The target is a DUF2947 domain-containing protein from Weeksellaceae.

Target sequence: MSNTIIKKTFYSEYFDEKIENIYLLDEDEASKLWSDKIDKSSNNFYKINDDNPIIYNSKNIGDWRNYYDSNNILGLQKFLKSILNWEKEELVFFCINKNTIITTLYHVFLENIFNFLELYDDCPILISHEKLECIYFTPLGNTFYSSYKI

Starting minibinder sequence: RRLSRARRRELFERAFPLAAAEVERQTGRTFPQDPASLERFVAAMDRYALGVTSDGRVEPESRVRVYNKLFVDQ

The predicted pose of the binder on its target:
């Protein structure tokens, strides 16, 4: 099973024509990752139970839409970097639902963050391969952070 | 997706009286419709509704589900 370059998928219109380092996970891999890292019993964010630390530990850390609406990508990048201490080359996952997860390097995500949020802004969950923490972005512009490191 | 924050908020706000009316029809009881309850409803829609359809509508089942969760199923 192999991941597909995003430009060879139905999501290609959301990214620059020259993008080559963003991948859509194979559905079986996405399902396993969702079950392992997000929630074993749900298919999407809105079905995640309140007893999941992604929900009950989350804190509203600010507004992402002010940056998006004012076309201030550098501001949004700086905002996220002020919260997340992730390495530039860290593998990250933009989790839309159990079957649909996009993966890339953290710096590539940040450089293309408006494209990702244009693609999906109904509470996508950003996670890292290495860290037990996440960010999710709500439709009205709230940005939530949760740490479930034990 | 090109829906602005203002447009998404407007859709959630318009869903509130629609959900309240449907719940009143189903139960025969009246439930809160004051401005504070509207704000609670909008915040819950932001976090708990299945998204907005591609044509910019709030799913009828989603708005009723959120309303019930907040005001009826207490």
């Amino acid at each position: 099973m192999s991941n597909t370059i995003i430009k060879k998928t139905f999501y290609s219109e959301y990214f620059d024509e020259k993008i080559e380092n963003i991948y859509l996970l194979d559905e079986d891999e996405a399902s396993k990752l969702w079950s392992d890292k997000i929630d074993k019993s749900s298919n999407n964010f809105y079905k995640i139970n309140d007893d999941n630390p992604i929900i009950y530990n989350s804190k509203n850390i600010g507004d992402w839409r002010n940056y998006y609406d004012s076309n201030n990508i550098l501001g949004l990048q700086k905002f996220l970097k002020s919260i997340l201490n992730w390495e530039k080359e860290e593998l990250v996952f933009f989790c839309i639902n159990k079957n649909t997860i996009i993966t890339t390097l953290y710096h590539v995500f940040l450089e293309n963050i408006f494209n990702f949020l244009e693609l999906y802004d109904d509470c996508p969950i950003l996670i890292s391969h290495e860290k037990l923490e996440c960010i999710y972005f709500t439709p009205l512009g709230n940005t939530f952070y949760s740490s479930y490191k034990i | 997706r090109r829906l602005s924050r203002a447009r998404r908020r407007e859709l959630f706000e318009r869903a509130f009286p629609l959900a309240a009316a449907e719940v009143e029809r189903q139960t025969g009881r009246t439930f809160p419709q004051d401005p504070a309850s509207l704000e609670r409803f909008v915040a819950a829609m932001d976090r708990y509704a299945l998204g907005v359809t591609s044509d910019g509508r709030v799913e009828p089942e989603s708005r009723v589900r959120v309303y019930n969760k907040l005001f009826v199923d207490q």

All structures and binding effects described here, however plausible, are computed and have not been measured.

## Variant 1: Leu50 and Val52

Mutating binder leucine 50 to phenylalanine and valine 52 to lysine lowers predicted affinity relative to the starting design. Both sit in a loop, where Leu50 rests against target Tyr46 and Val52 grazes target Asp122. An aromatic pair and a salt bridge might seem possible, but the variant has no reliable binding pose, and the loss cannot be assigned to either mutation.

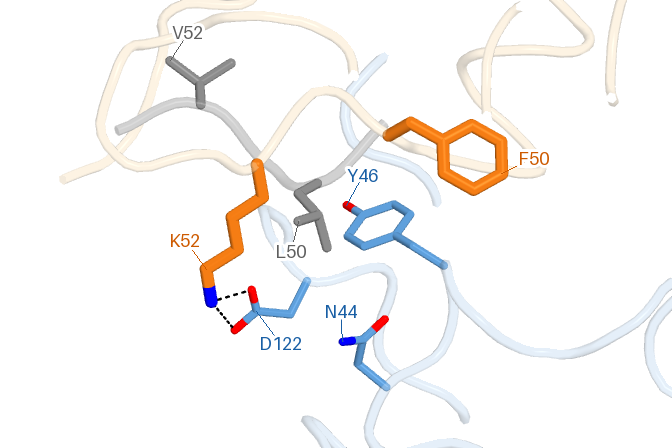
Leucine 50 to phenylalanine and valine 52 to lysine, with old side chains in gray, new ones in orange, and target Asn44, Tyr46 and Asp122 in blue. Each close-up shows one of several predicted models, with close polar atoms joined by dashes; some don't hold up in repeat predictions, and the text doesn't count them.

## Variant 2: Asp46

Changing aspartate 46 to threonine, in the binder's second helix, is predicted to destabilize the complex. Asp46 hydrogen bonds to target Thr138, Asn142 and the Leu140 backbone while packing against Thr138 and Leu140. The new contacts are uncertain, but a short side chain with a hydroxyl probably cannot reproduce the carboxylate's network.

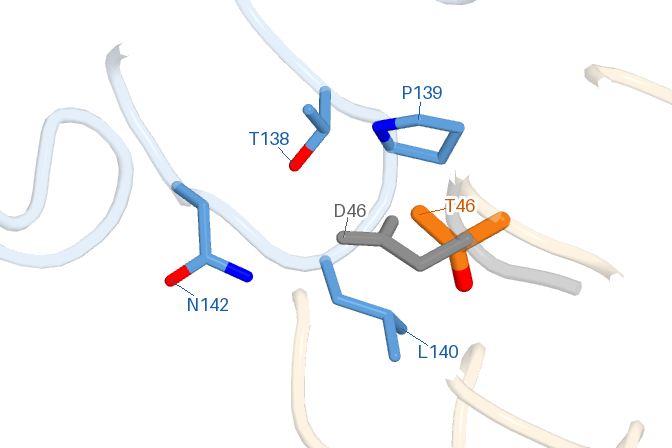
Aspartate 46 to threonine, overlaid on the earlier pose, with target Thr138, Pro139, Leu140 and Asn142.

## Variant 3: Glu13

The variant with binder glutamate 13 mutated to arginine is inferior by the score. Glu13, in the first helix, has no persistent contact with the target, and the mutant cannot be placed with confidence. The contacts do not explain the cost of this charge reversal.

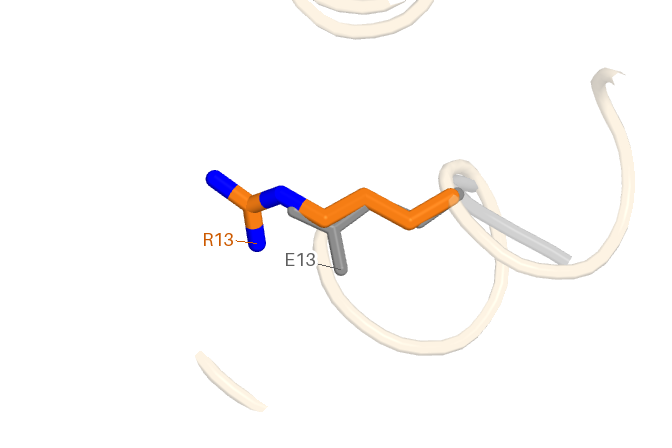
Glutamate 13 to arginine, overlaid on the earlier pose, with no target residue near enough to draw.

## Variant 4: Arg9

With binder arginine 9 changed to glutamate, predicted binding is reduced. This first-helix arginine only brushes target Leu140, and no dependable pose emerges for the variant. One possibility is that added negative charge suits this site poorly, since the target presents Asp63, Asp121 and Asp122 to the same helix.

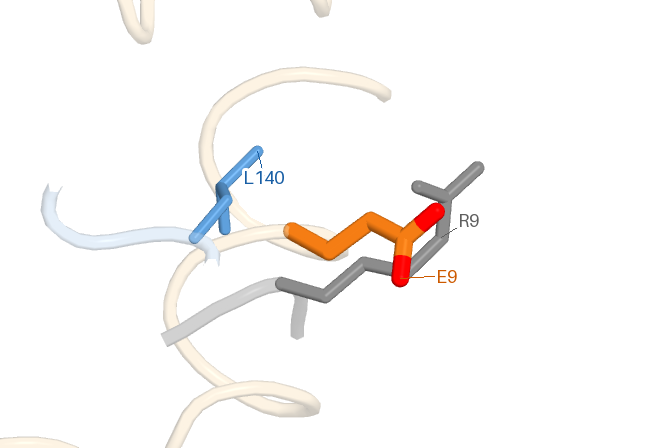
Arginine 9 to glutamate, beside target Leu140.

## Variant 5: Arg1

Mutation of arginine 1 to glutamate at the binder's N-terminus gives a predicted loss. Arg1 makes glancing contact with target Tyr14, Tyr68, Glu118 and Leu119. Repulsion between the new carboxylate and target Glu118 could contribute, although the modelled complex is too uncertain to show it.

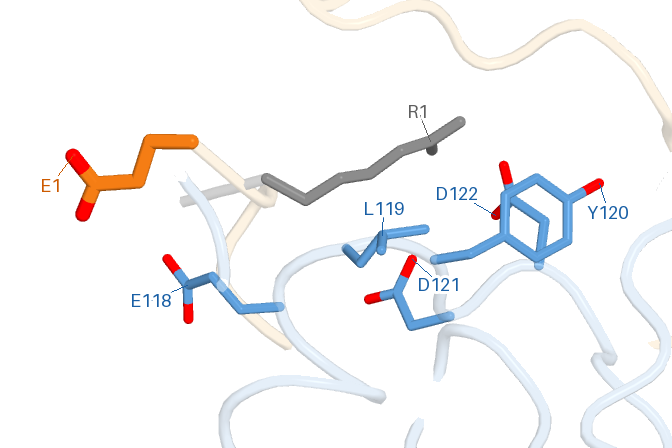
Arginine 1 to glutamate, overlaid on the earlier pose, with target residues Glu118 through Asp122.

## Variant 6: Asp46 and Arg47

When binder aspartate 46 is changed to serine and arginine 47 to valine, predicted affinity is lower. Arg47 lies against target Phe144 and hydrogen bonds to target Ser58, Tyr136 and the Ile55 backbone, adjoining the Asp46 network. The shorter replacements probably fail to reach many of these partners, but the pose is unresolved and their effects cannot be separated.

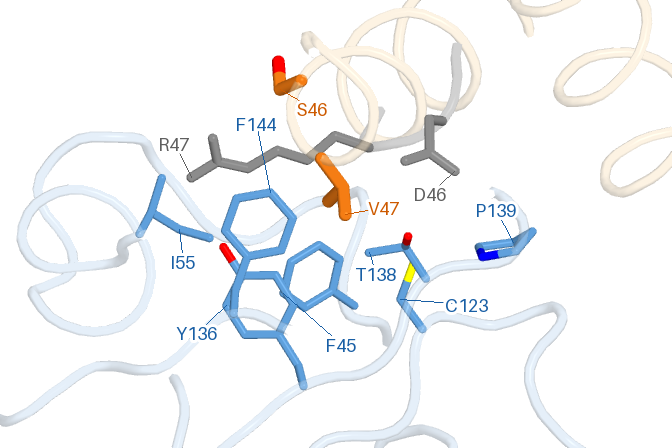
Aspartate 46 to serine and arginine 47 to valine, with target residues including Ile55, Tyr136, Thr138 and Phe144.

## Variant 7: Tyr48

Mutating binder tyrosine 48 to glutamine reduces predicted binding. Tyr48 ends the second helix and only lightly touches target Tyr46 and Asp50. Its ring may help shape this part of the binder, but such marginal contacts, with no trustworthy pose for the variant, leave the cause open.

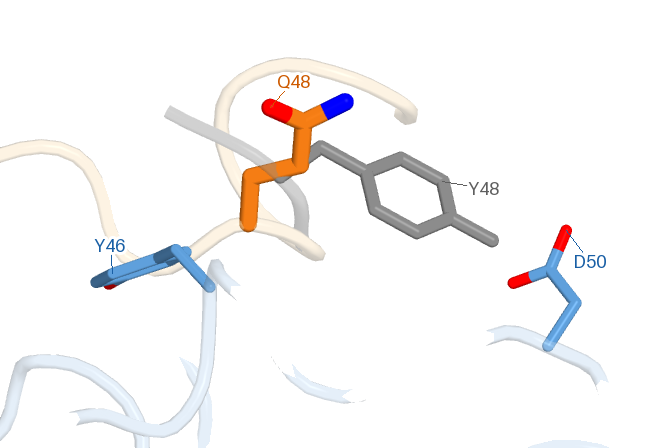
Tyrosine 48 to glutamine, overlaid on the earlier pose, with target Tyr46 and Asp50.

## Variant 8: Leu50 and Leu70

Changing binder leucine 50 to serine and leucine 70 to valine gives higher predicted affinity, and both mutations are carried forward. Where Leu50 packs against target Tyr46, Ser50 only skims Tyr46 and Asp122. Position 70, in the third helix, has no stable target contact before or after. Target Arg65 now lies near the like charge of binder Arg5 instead of binder Arg8. A small polar residue may suit the loop beside an aspartate, but neither mutation is tested alone, so the credit remains with the pair.

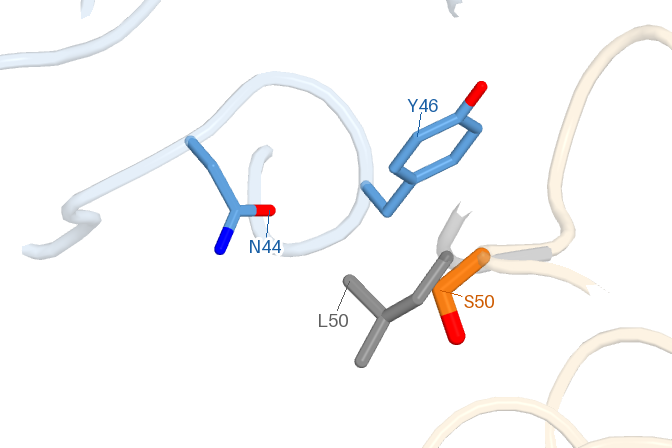
Leucine 50 to serine, with target Asn44 and Tyr46.

## Variant 9: Arg5

Mutating binder arginine 5 to glutamate produces a large predicted loss against the best design so far. From the first helix, Arg5 forms a salt bridge with target Asp63, hydrogen bonds to target Asn66 and the Leu140 backbone, and packs along target Arg65 and Leu140. The variant lacks a reliable pose. Glutamate would remove the like-charge pairing with target Arg65, but it would probably repel Asp63 and cannot donate arginine's hydrogen bonds.

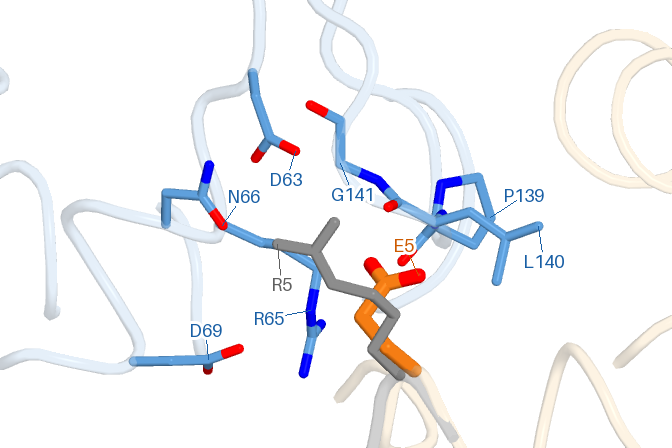
Arginine 5 to glutamate, overlaid on the earlier pose, with target residues including Asp63, Arg65, Asn66 and Leu140.

## Variant 10: Asp46 and Glu61

The combination of binder aspartate 46 to methionine and glutamate 61 to aspartate is far inferior by the score. Methionine cannot replace the carboxylate's hydrogen bonds to target Thr138, Asn142 and Leu140, whereas Glu61, in the third helix, merely grazes target Lys47. Position 46 is thus the likelier cause, though the mutations are not separated and the new contacts are unknown.

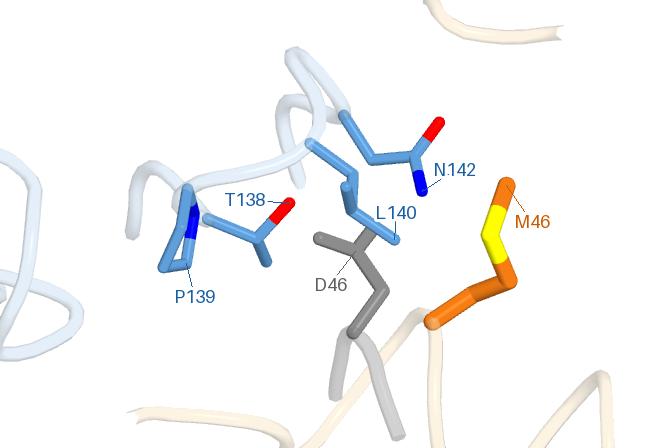
Aspartate 46 to methionine, with target Thr138, Pro139, Leu140 and Asn142.

## Variant 11: Leu3

Changing leucine 3 to lysine in the binder's N-terminal loop is predicted to destabilize the complex. In the best design so far, Leu3 has only marginal contact with target Arg65 and Asp121. Lysine could be repelled by the former or attracted to the latter, and without a credible pose the contacts offer no clear explanation.

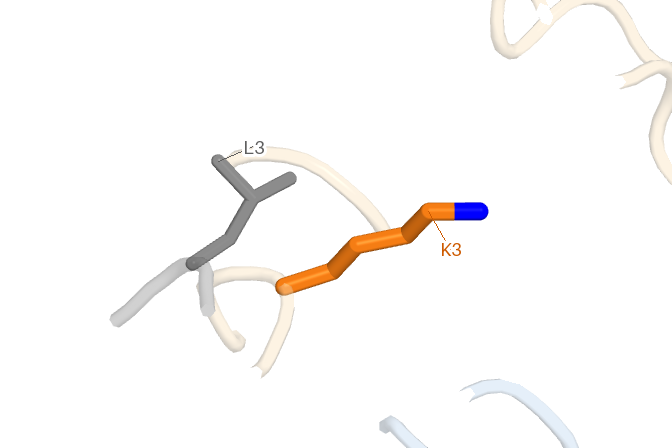
Leucine 3 to lysine, with no target residue close enough to show.

## Variant 12: Arg47

With binder arginine 47 mutated to lysine, predicted affinity is lower. Lys47 still packs against target Phe144, and its backbone hydrogen bonds to target Tyr136, while binder Tyr48 gains contact with target Ile55. However, the side-chain bonds to target Ser58, Tyr136 and the Ile55 backbone disappear. Positive charge alone seems insufficient, probably because the flat guanidinium group donates hydrogen bonds over a span that lysine's amine cannot cover.

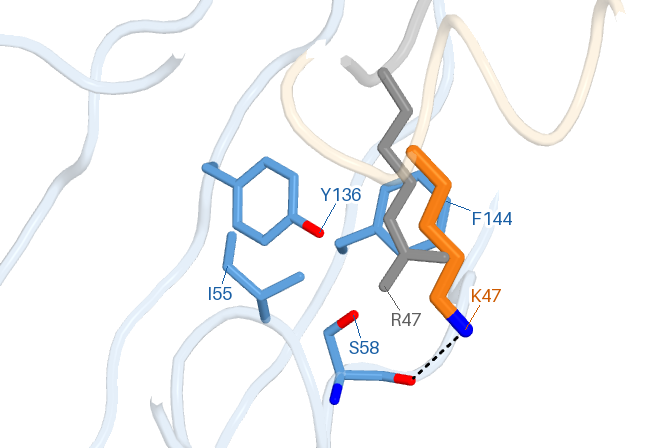
Arginine 47 to lysine, with target Ile55, Ser58, Tyr136 and Phe144.

## Variant 13: Arg47

Mutating binder arginine 47 to alanine greatly reduces predicted binding. No well-defined complex is obtained. A methyl group offers none of arginine's side-chain hydrogen bonds and probably little packing against target Phe144, which would explain a heavier penalty than with lysine.

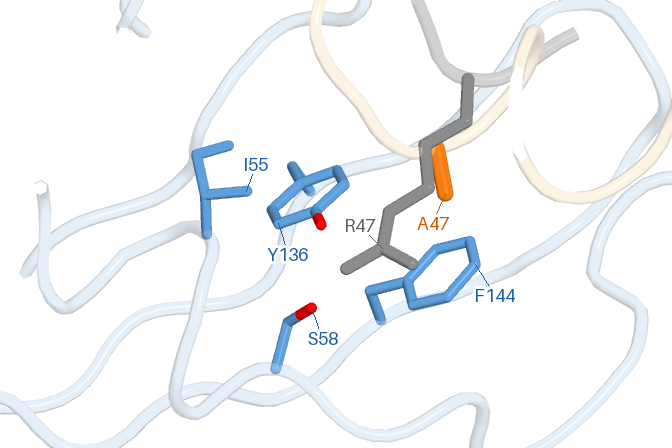
Arginine 47 to alanine, with target Ile55, Ser58, Tyr136 and Phe144.

## Variant 14: Ala49

Mutating binder alanine 49 to glycine greatly improves predicted binding, and this variant becomes the best design so far. Ala49, just after the second helix, brushes target Tyr46, while Gly49 lightly touches target Phe45, Tyr46, Asp122 and Cys123.

The larger changes occur elsewhere. Binder Phe12 gains packing against target Pro139, as does binder Tyr48 against target Ile55. Binder Arg47 loses its side-chain bonds to target Tyr136 and the Ile55 backbone but bonds to Tyr136 through its own backbone, and binder Arg8 loses its salt bridge to target Asp122. Glycine's small size and backbone freedom may let the loop settle closer and the interface adjust around it.

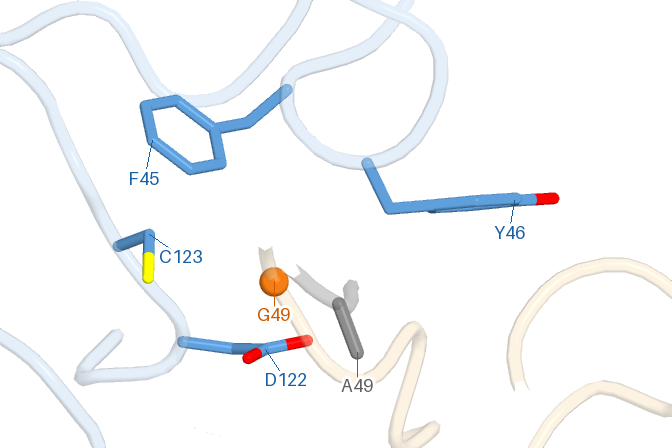
Alanine 49 to glycine, with the old binder overlaid on the new pose beside target Phe45, Tyr46, Asp122 and Cys123.

## Variant 15: Arg8

Changing binder arginine 8 to tyrosine gives a large predicted gain, and the mutation is retained. In the first helix, Arg8 forms a salt bridge with target Asp121 and packs against target Pro139. Tyr8 hydrogen bonds to Asp121 and packs against both residues, suggesting that a rigid ring with a polar tip fits here better than a flexible cation.

Binder Arg2 also gains packing against target Trp64 and Tyr68, which may contribute, although it approaches the like charge of target Arg65. The gain comes despite the loss of hydrogen bonds from binder Val52 to target Asp122 and binder Arg65 to target Lys47, and of packing between binder Ser62 and target Tyr46.

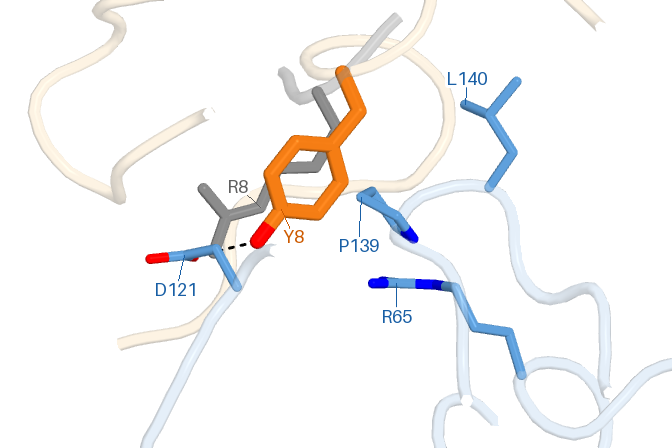
Arginine 8 to tyrosine, with target Arg65, Asp121, Pro139 and Leu140.

## Variant 16: Asp46

When binder aspartate 46 is mutated to alanine, predicted affinity is much lower. Ala46 keeps contact with target Leu140 but loses the packing against target Thr138 and the hydrogen bonds to Thr138, Asn142 and the Leu140 backbone. Binder Val52 and Ser54 also lose contacts. New interactions, including a bond from binder Tyr8 to the target Asp121 backbone, do not compensate, which supports a central role for the carboxylate network.

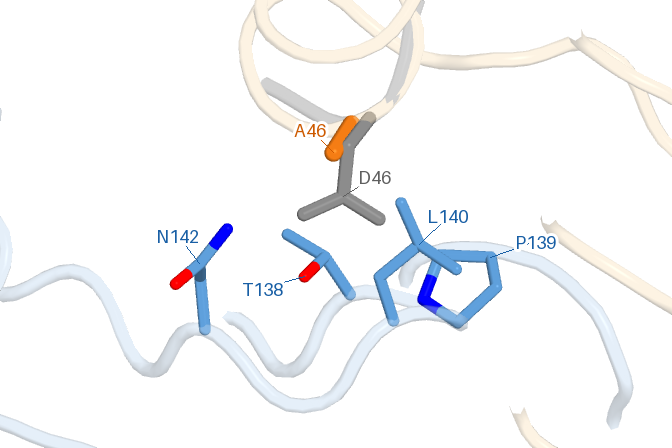
Aspartate 46 to alanine, with target Thr138, Pro139, Leu140 and Asn142.

## Variant 17: Arg47

Mutation of binder arginine 47 to isoleucine is predicted to destabilize the complex strongly. In the best design so far, Arg47 hydrogen bonds to target Ser58 and the Ile55 backbone, and through its own backbone to target Tyr136. Ile47 packs against target Phe45 and Phe144 but makes none of these bonds. Binder Tyr48 gains a bond to target Asp50, while binder Arg2 and Ser50 lose bonds to target Asp121 and Asp122, respectively. Hydrophobic contact apparently cannot replace arginine's polar reach.

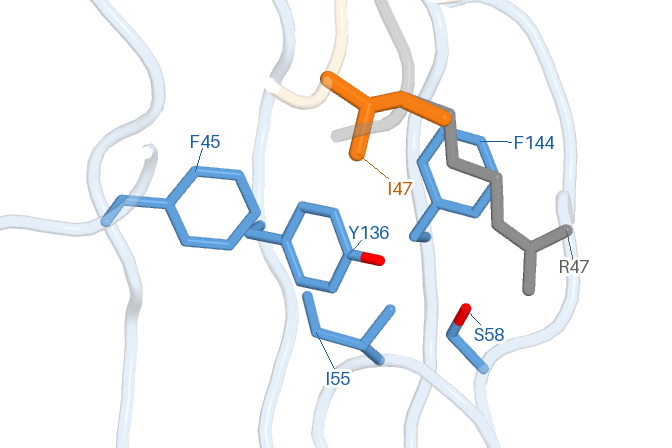
Arginine 47 to isoleucine, with target Phe45, Ile55, Ser58, Tyr136 and Phe144.

## Variant 18: Asp46

The variant with binder aspartate 46 changed to tryptophan is far inferior by the score. Its placement on the target is uncertain. The indole is probably too bulky for the space beside target Thr138, Leu140 and Asn142, and, like the other replacements here, it lacks the carboxylate.

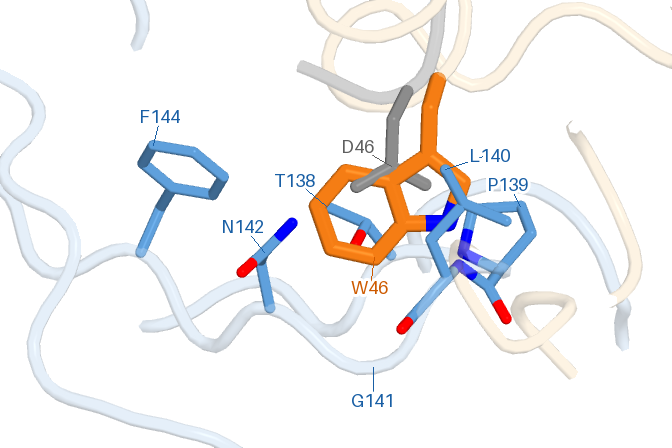
Aspartate 46 to tryptophan, overlaid on the earlier pose, with target Thr138 through Asn142 and Phe144.

## Variant 19: Phe12

Changing binder phenylalanine 12 to tyrosine leaves predicted binding essentially unchanged, and the mutation is not kept. Phe12, in the first helix, rests against target Pro139 and Leu140. Tyr12 retains only the Leu140 contact, and binder Ser50 loses a hydrogen bond to target Asp122. Either ring seems acceptable, with the added hydroxyl finding no target partner.

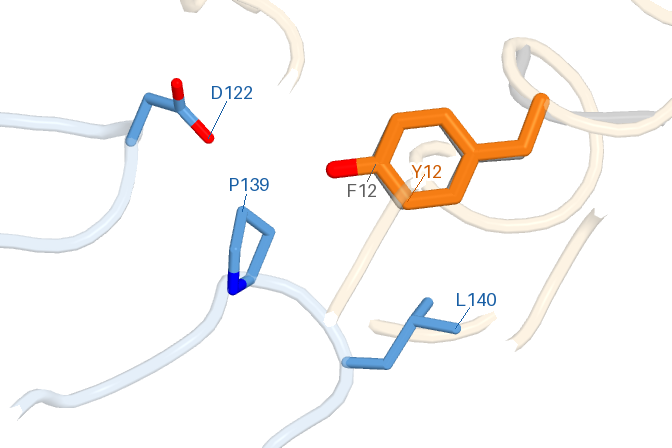
Phenylalanine 12 to tyrosine, with target Asp122, Pro139 and Leu140.

## Overall design and target preferences

Variant 15 is the best overall, with much higher predicted affinity than the starting design and a confidently modelled interface. It carries arginine 8 to tyrosine, alanine 49 to glycine, leucine 50 to serine and leucine 70 to valine.

Final sequence: RRLSRARYRELFERAFPLAAAEVERQTGRTFPQDPASLERFVAAMDRYGSGVTSDGRVEPESRVRVYNKVFVDQ

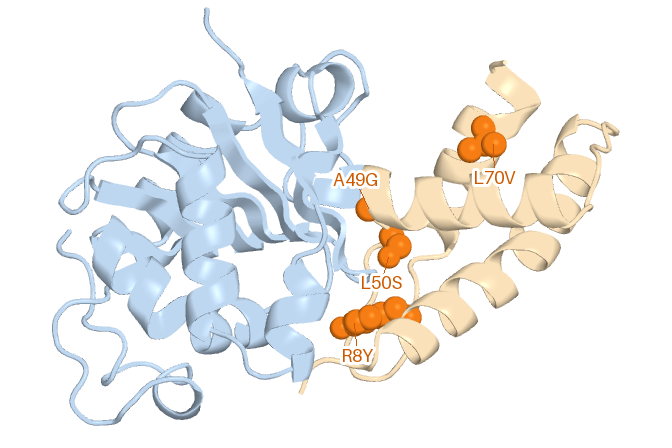
The final complex, with the target in pale blue, the binder in pale orange and side chains that differ from the start as orange spheres.

The predictions favor a binder anchored by precisely matched polar side chains. Binder Asp46 supplies a compact carboxylate for target Thr138, Asn142 and the Leu140 backbone. Binder Arg47 reaches target Ser58 and the Ile55 backbone while lying against Phe144, and binder Arg5 engages target Asp63 and Asn66. Aromatic residues suit the surface around target Pro139 and Leu140: tyrosine at binder position 8, where it also bonds to target Asp121, and phenylalanine or tyrosine at position 12.

In the loop after the second helix, the predictions favor glycine at position 49. Binder Ser50, introduced only together with Val70, joins Gly51, Val52 and Ser54 in a loop that contacts target Asp121 and Asp122, largely through backbone hydrogen bonds.

The predictions disfavor every tested replacement of binder Asp46 or Arg47, even the conservative lysine at 47. They also argue against glutamate at binder positions 1, 5 and 9 and, for less clear reasons, against lysine at 3, arginine at 13, glutamine at 48, and phenylalanine at 50 combined with lysine at 52.